The target is the UDP:flavonoid glycosyltransferase YjiC (YdhE family) from Streptosporangiaceae, possibly a single domain of it.

Target sequence: MRVLVSTYGSRGDVEPLVGLAVRLRELGAEVRVCAPPDEDFAQRLAGVGVPLVPVGQSARALTTTAPPPSSADLPRRAAELIASQFDAVTAAAEGCDALVATGMMPAAAGARSVAEKLGIRSVSVTFQQLTLPSPHHPPLAYPGRPFPPEVTDNRVLWDLDAQSINALFGAALNTNRASIGLPAAGPTWP

Starting minibinder sequence: GDDDDYDDVVIVIGDEDFDFDEDFFDDDDVDLLILVYYDDKGDDIVLFIVLNGKKIKFTLPLNNDDGSEPPEEMYKAAAFAIIIAIKYMR

Computed backbone of the complex, before any changes:
């Protein structure tokens, strides 16, 4: 069984995949990882015998840019990332039986779209349990989209989070999906 | 239409107990949800499975005699869940 594990994000998104890939291989899978092209990520994965396929810009390069991203930058960056995934992830998934979609929300959605186009099964995995909607914790706000300070009901906050995700990333996802002949979809998780 | 009959599988890996609430998680788009986490004492790994509204909970003892690495046992459970989802779901 050949499995492509796809992520994009920081060290917190890539490091868990080192441990996961080892355990998948112990179960008889061949594993490739799509991740940011940072040398330390490649070295960690090479240390366990797993090829890194580079996707998008270096995570380190993004943190050394002078201004932090605004809410206006997030849709454009998501569109660029998803476009790079449709190129690199599609190539890396050649001969794979399945794709594991992880990482920050736009990247997970982009990877699932590649799996859909290729007709292979995808499994969504997150290592961030606090992203699961719950009455016991609020979502984190995206840059430039603060929640109204008077809203304290977590059900309302999670509804607002879903609206923010759609507003920020829905068009970026669906423009890219249309470019490869897929119907529109909501950005998912949750 | 096999492209219209895909199953959405979501696996959430956590470092503490979940208080899962179906009303906050819209599972209309998710056929299988698997939560892999430590119990409230940190002694066991829990697999909490939601399949078509059915809830199934397995408790797996941590395989340590003297304090082995819980993250390794967590990734074993997660990898097993992934392989099962790939091979046997639909």
């Amino acid at each position: 069984m050949r499995v492509l594990v796809s992520t994009y994000g920081s060290r917190g998104d890539v490091e868990p995949l080192v441990g996961l890939a080892v355990r998948l291989r112990e179960l008889g899978a061949e594993v490739r990882v799509c991740a940011p092209p940072d040398e330390d990520f490649a070295q960690r994965l090479a240390g366990v015998g797993v090829p890194l396929v580079p996707v998008g810009q270096s995570a380190r390069a993004l943190t050394t840019t002078a201004p932090p991203p605004s809410s206006a930058d997030l849709p454009r960056r998501a569109a660029e990332l998803i476009a790079s995934q449709f190129d690199a992830v599609t190539a890396a998934a050649e001969g794979c039986d399945a794709l594991v979609a992880t990482g920050m929300m736009p990247a997970a959605a982009g990877a699932r779209s590649v799996a859909e186009k290729l007709g292979i099964r995808s499994v969504s995995v997150t290592f961030q349990q606090l992203t699961l909607p719950s009455p016991h914790h609020p979502p984190l706000a995206y840059p430039g989209r603060p929640f109204p300070p008077e809203v304290t009901d977590n059900r309302v906050l999670w509804d607002l989070d879903a609206q923010s995700i759609n507003a920020l990333f829905g068009a970026a996802l669906n423009t890219n999906r249309a470019s490869i002949g897929l119907p529109a979809a909501g950005p998912t998780w949750p | 239409g096999d492209d219209d009959d895909y199953d959405d599988v979501v696996i959430v890996i956590g470092d503490e107990d979940f208080d899962f609430d179906e009303d906050f998680f819209d599972d209309d788009d998710v056929d299988l949800l698997i939560l892999v986490y430590y119990d409230d004492k940190g002694d066991d790994i829990v697999l909490f499975i939601v399949l078509n509204g059915k809830k199934i909970k397995f408790t797996l003892p941590l395989n340590n005699d003297d304090g082995s690495e819980p993250p390794e046992e967590m990734y074993k459970a997660a990898a097993f869940a992934i392989i099962i989802a790939i091979k046997y779901m639909r």

All structures and binding effects here are computed predictions, and none has been measured.

## Variant 1

Does mutating the binder's Leu35 to Phe and Ala78 to Asn improve binding, or is it a liability?

Prediction: It's a severe liability. Strand residue Leu35 originally grazes target Leu132, and helix residue Ala78 grazes target Leu20. The variant cannot be placed reliably, perhaps because larger side chains disturb the binder's own packing. The starting design remains the parent sequence.

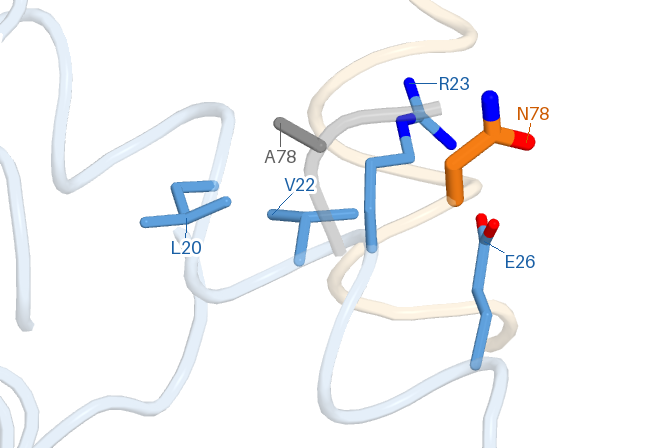
Ala78 to Asn overlaid on the parent's pose near target Leu20 and Arg23, with the old side chain gray, the new one orange and target residues blue. Only one of the repeated predictions is pictured each time, with dashes for its possible hydrogen bonds; the text goes by what most predictions agree on, which may be fewer bonds.

## Variant 2

What consequence do Glu72 to Asp and Ala85 to Leu, both in the binder's helix, have for binding?

Prediction: Binding becomes weaker. Asp72 keeps the salt bridge to target Arg23, and Leu85, like the alanine, only brushes target Arg121 and Val123. The contacts don't explain the loss.

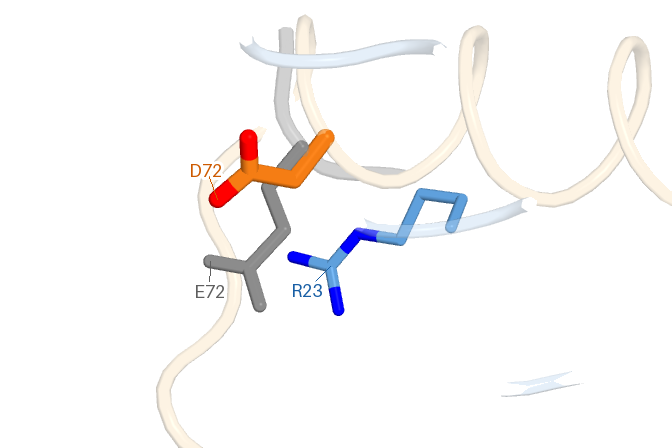
Glu72 to Asp beside target Arg23.

## Variant 3

Is binding gained or reduced with Asp7 to Asn and Phe24 to His in the binder's loops?

Prediction: Neither; it's essentially unchanged. Position 7 loses faint contacts with target Arg121 and Ser122. Phe24 lies against target Pro133, Ser134, Pro135, Arg155 and Trp158, whereas His24 meets only target His136. That broad aromatic contact may matter less than its size suggests.

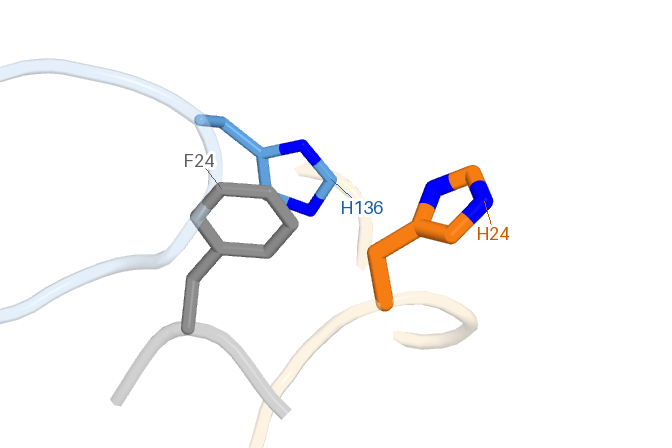
Phe24 to His near target His136, with the old binder overlaid on the new pose.

## Variant 4

Suppose Ile13 to Ala and Asp15 to Ser were introduced into the binder. What would happen to its binding?

Prediction: It would probably weaken. Position 13 lies in the first strand, which pairs with a target strand. Alanine keeps the backbone hydrogen bond to target Thr126 and the contact with Phe127, but cannot reach target Val125. Ser15 loses a backbone hydrogen bond to target Gln129. Either loss could be responsible.

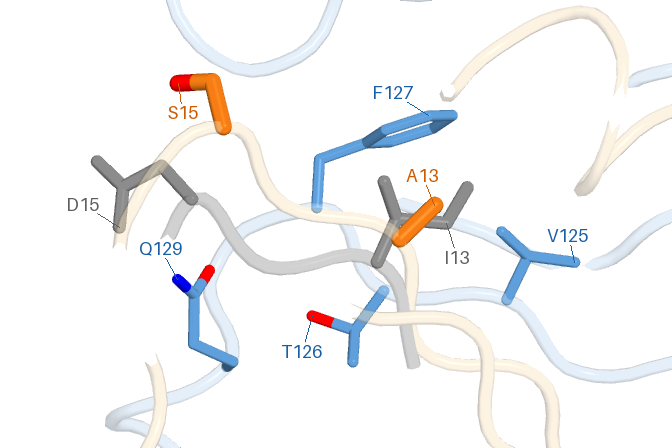
Ile13 to Ala and Asp15 to Ser, with target Val125, Thr126, Phe127 and Gln129.

## Variant 5

In which direction do the binder mutations Ile13 to Arg and Ile83 to Leu push binding?

Prediction: Sharply downward. Leu83 preserves the helix's contacts with target Leu24 and Leu27. Arg13 still meets target Phe127, but loses both Val125 and the backbone bond to Thr126. A long, charged side chain probably suits this hydrophobic spot poorly.

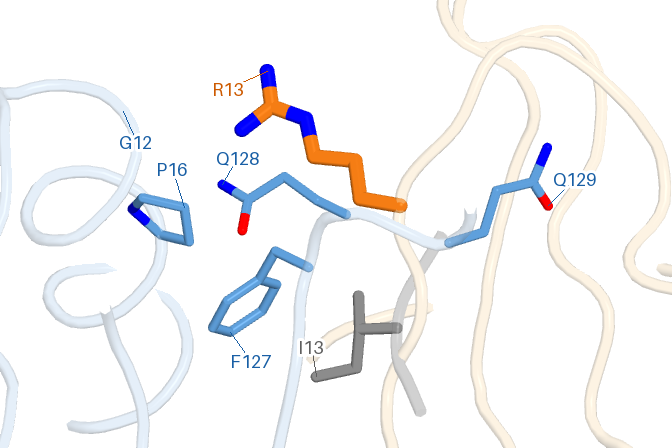
Ile13 to Arg near target Pro16 and Phe127, with the old binder overlaid on the new pose.

## Variant 6

Does changing the binder's Tyr75 to Phe and Lys76 to Tyr improve binding, or is it a liability?

Prediction: It's a liability. Phe75 covers the same target residues as tyrosine (Pro16, Gly19, Leu20 and Phe127), and Tyr76 rests against target Arg23 as lysine does. The helix loses a hydroxyl at 75 and a charge at 76, but the contacts offer no clear cause.

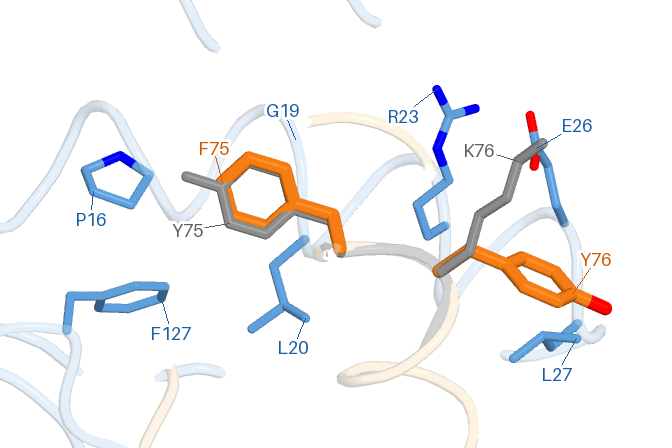
Tyr75 to Phe and Lys76 to Tyr, with target Pro16, Leu20, Arg23 and Phe127.

## Variant 7

What consequence do the binder mutations Phe24 to Leu and Ile86 to Thr have for binding?

Prediction: Binding becomes weaker. Leu24 stays on the target's Pro133 to Pro135 stretch but loses Arg155 and Trp158. In the helix, Thr86 keeps isoleucine's contacts with target Met1 and Ala98 and adds Asp97. Since position 24 has already tolerated a change, a polar hydroxyl in these largely nonpolar surroundings seems the likelier problem.

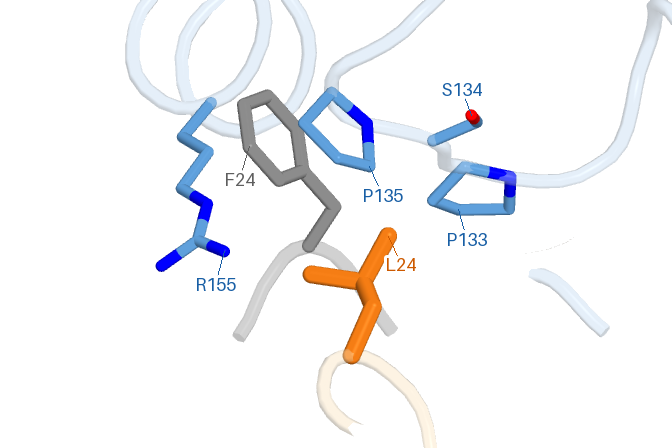
Phe24 to Leu near target Pro133, Pro135 and Arg155, with the old binder overlaid on the new pose.

## Variant 8

Is binding gained or reduced with Val9 to Leu and Ala79 to Asp in the binder?

Prediction: Greatly reduced. In the parent sequence, Val9 touches target Val123 and forms a backbone hydrogen bond with Ser124, while Ala79 nestles against target Arg23 and Leu24. No dependable binding arrangement emerges for the variant. Burying a carboxylate beside a leucine could be costly, though Leu9 may also contribute.

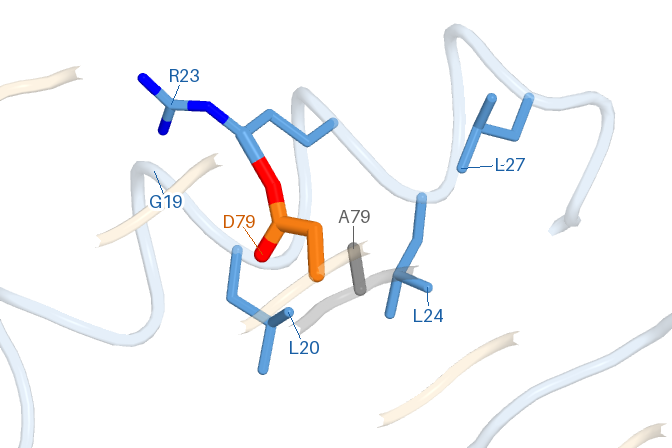
Ala79 to Asp, with target Leu20, Arg23 and Leu24.

## Variant 9

Suppose the binder received Val10 to Leu and Ile86 to Phe. What would happen to its binding?

Prediction: It would likely improve. Leu10, in the first strand, keeps target Trp189 and adds Ser124. Phe86 reaches beyond target Met1 and Ala98 to Val3, Val100, Arg121, Ser122 and Val123, and makes a backbone hydrogen bond to Arg121. The ring appears to fill a hydrophobic pocket that isoleucine only partly occupies, although its effect isn't separated from Leu10's. This variant becomes the parent sequence.

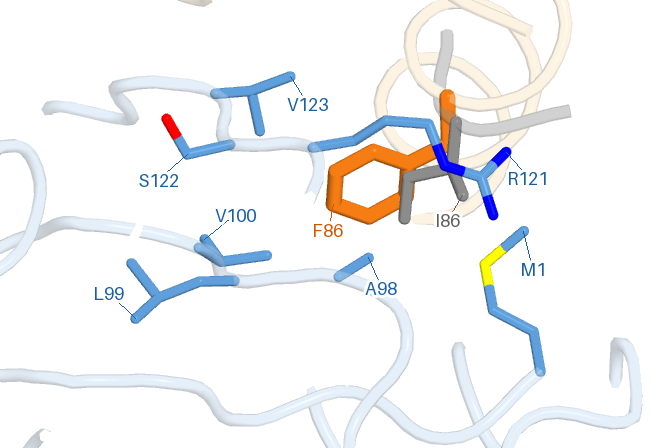
Ile86 to Phe among target Met1, Ala98, Val100, Arg121 and Val123.

## Variant 10

In which direction do Glu72 to Gln and Phe86 to Gln in the binder push binding?

Prediction: Steeply downward. Gln72 trades the salt bridge with target Arg23 for a hydrogen bond. Gln86 retains only target Met1 and Ala98, so the loss plausibly reflects a polar amide leaving the pocket underfilled.

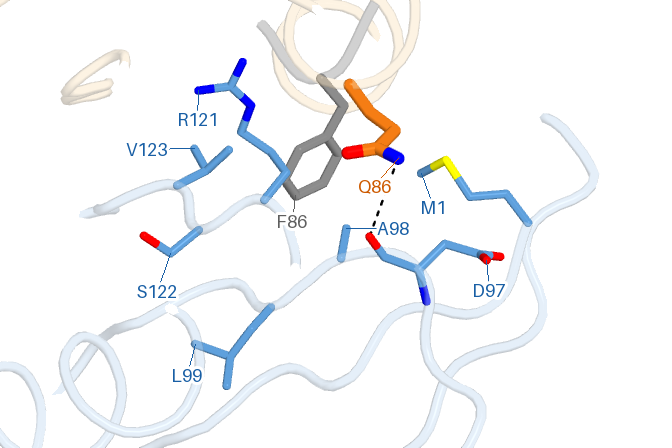
Phe86 to Gln, with target Met1, Ala98, Arg121 and Val123.

## Variant 11

Does mutating the binder's Val9 to Leu and Lys76 to Gln improve binding, or is it a liability?

Prediction: It's a major liability. The contacts don't show why: Leu9 keeps target Val123 and the backbone bond to Ser124, and Gln76 stays against target Arg23. Both variants with Leu9 fare badly, perhaps because β-branched valine suits a strand better, but both replacements of Lys76 also accompany losses.

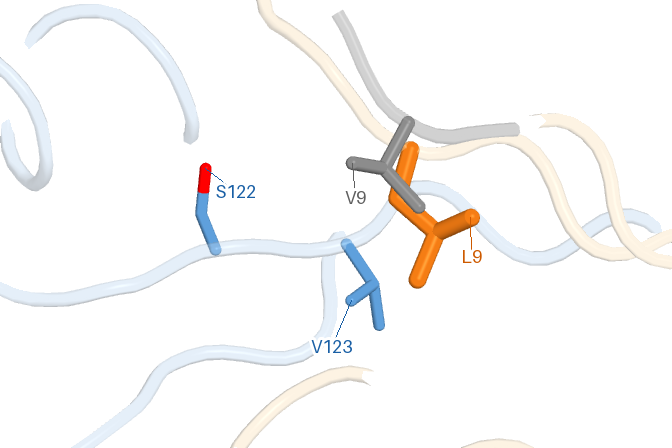
Val9 to Leu beside target Ser122 and Val123.

## Variant 12

What consequence do Phe24 to Lys and Phe86 to Gly in the binder have for binding?

Prediction: Binding becomes much weaker. Lys24 finds no lasting partner, Gly86 only skims target Met1, Asp97, Ala98 and Arg121, and the binder shifts position. Glycine empties the pocket and tends to destabilize helices, either of which could contribute.

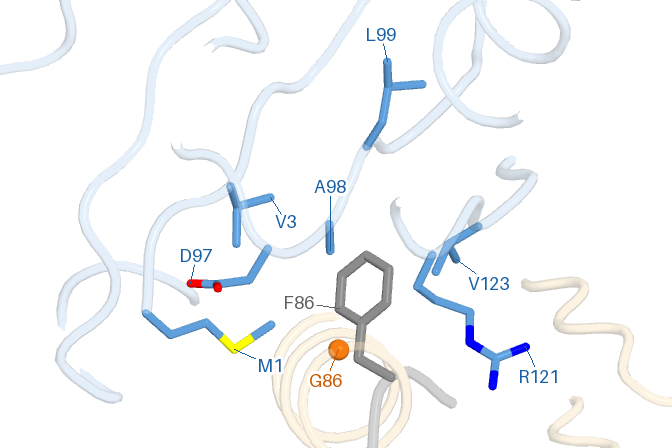
Phe86 to Gly, with target Met1, Val3, Ala98, Arg121 and Val123.

## Variant 13

Is binding gained or reduced with the binder mutations Tyr6 to Trp and Phe24 to Thr?

Prediction: Neither; it's about the same. Trp6 loses tyrosine's glancing contacts with target Arg112, Glu116 and Ser122, and Thr24 keeps only target Pro135. Neither original loop ring seems essential. The parent sequence is retained.

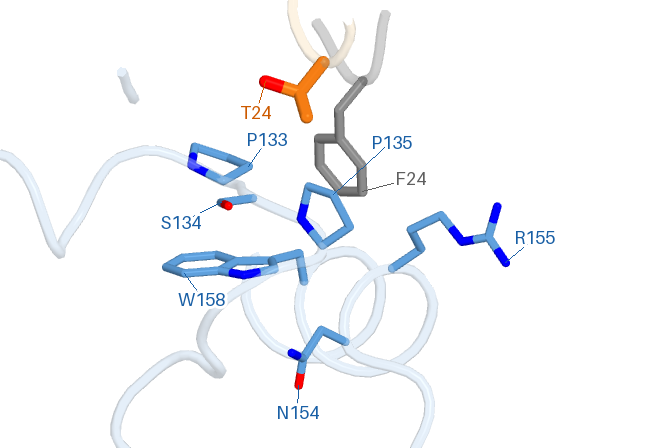
Phe24 to Thr, with target Pro133, Pro135, Arg155 and Trp158.

## Variant 14

Suppose Phe24 to Leu and Ile83 to Val were introduced into the binder. What would happen to its binding?

Prediction: Probably little change at all. Leu24 leaves phenylalanine's patch for target His136, and the shorter Val83 keeps target Leu27 but loses the target's Leu24. Tolerance of leucine here points further toward Thr86 as the trouble in variant 7.

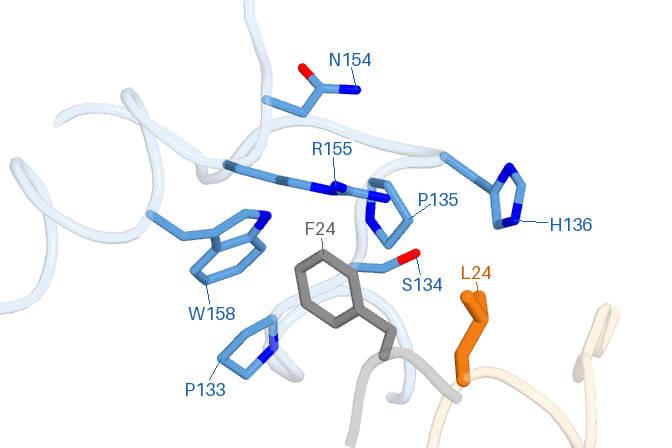
Phe24 to Leu, with target Pro135, His136 and Trp158.

## Variant 15

In which direction do the binder mutations Glu72 to Arg and Ile83 to Ala push binding?

Prediction: Nowhere; it roughly stays put. Arg72 replaces the salt bridge with a like charge near target Arg23, and Ala83 keeps just a trace of contact with target Leu27. The salt bridge therefore looks dispensable, which suggests that Gln86 drives the loss in variant 10.

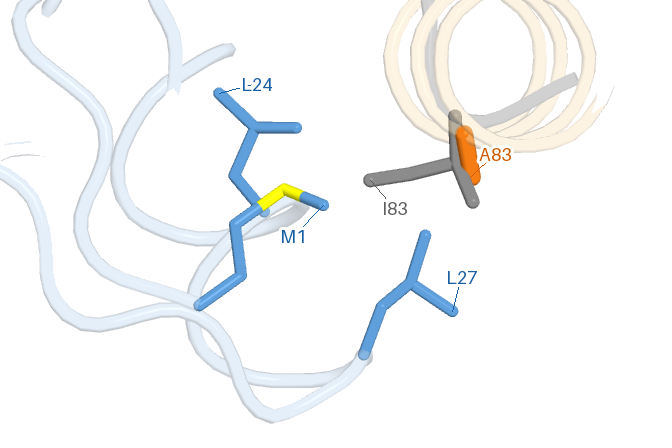
Ile83 to Ala, with target Met1, Leu24 and Leu27.

## Variant 16

Does changing the binder's Asp7 to Arg and Phe24 to Leu improve binding, or is it a liability?

Prediction: Neither; it's about neutral. Position 7 goes from having no stable partner to brushing target Ser122, so its charge probably matters little. Leu24 again settles by target His136. The parent sequence stands.

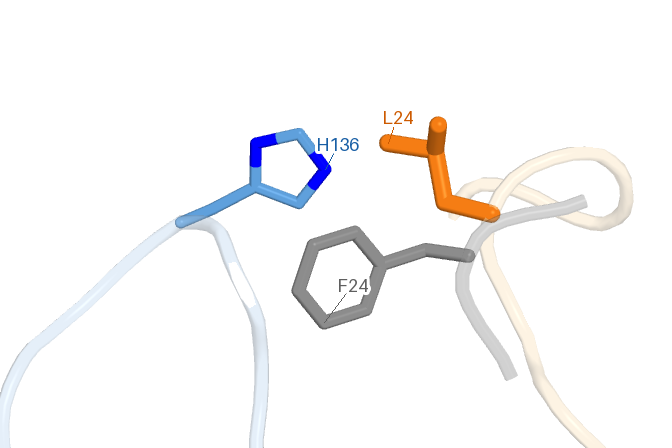
Phe24 to Leu near target His136, with the old binder overlaid on the new pose.

## Variant 17

What consequence do Tyr6 to Glu and Glu22 to Tyr, both in binder loops, have for binding?

Prediction: Binding becomes stronger. Glu6 lies against target Glu116, which tyrosine only grazes, while position 22 holds no consistent contact before or after. Two neighboring acids hardly explain a gain. The benefit may be indirect, since the binder's Asp17, Asp19 and Phe20 gain backbone hydrogen bonds to target Gln129. Both mutations are kept.

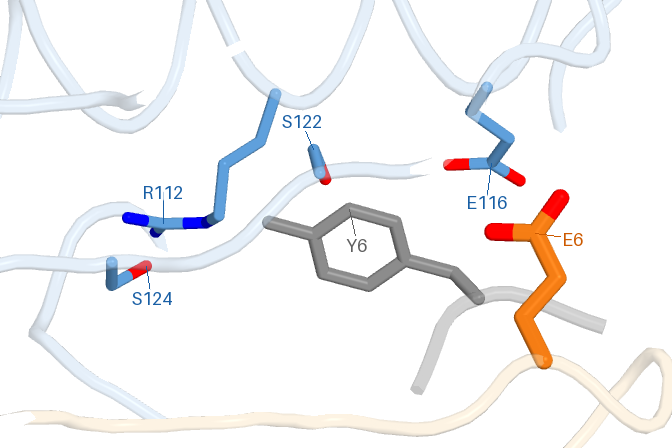
Tyr6 to Glu, with target Arg112, Glu116, Ser122 and Ser124.

## What the target wants

Variant 17 is the best design overall, with predicted binding far better than the start's. It carries Tyr6 to Glu, Val10 to Leu, Glu22 to Tyr and Ile86 to Phe.

Final sequence: GDDDDEDDVLIVIGDEDFDFDYDFFDDDDVDLLILVYYDDKGDDIVLFIVLNGKKIKFTLPLNNDDGSEPPEEMYKAAAFAIIIAFKYMR

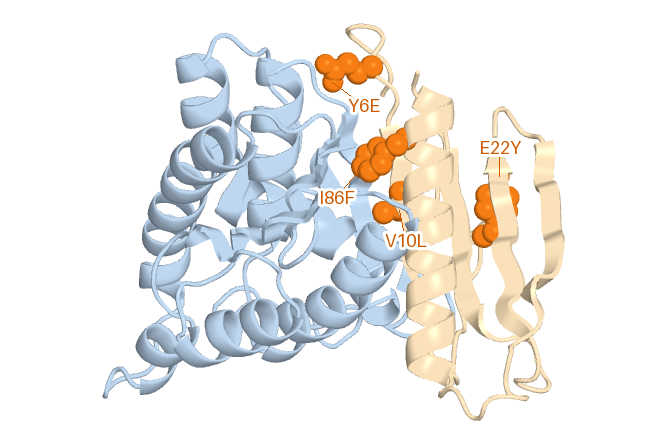
The final complex, with the target pale blue, the binder pale orange and side chains that differ from the start as orange spheres.

The predictions favor a hydrophobic binder strand, with Val9, Leu10, Ile11 and Ile13, paired through its backbone with target Ser124 and Thr126. The following loop hydrogen bonds to target Gln129. On the binder's helix, they favor a large aromatic side chain at 86, filling the pocket around target Val3, Ala98, Val100 and Val123. Small Ala79 and hydrophobic Ile82 sit against target Leu24, with Tyr75 and Lys76 continuing along that target helix.

Binder positions 7, 24 and 83 appear tolerant, and the salt bridge from 72 appears optional. The predictions argue against polar residues or glycine at 86, alanine or arginine at 13, leucine at 9, aspartate at 79, replacing Lys76, and enlarging Leu35 and Ala78 together. Because every variant pairs two mutations, each single-position preference remains an inference.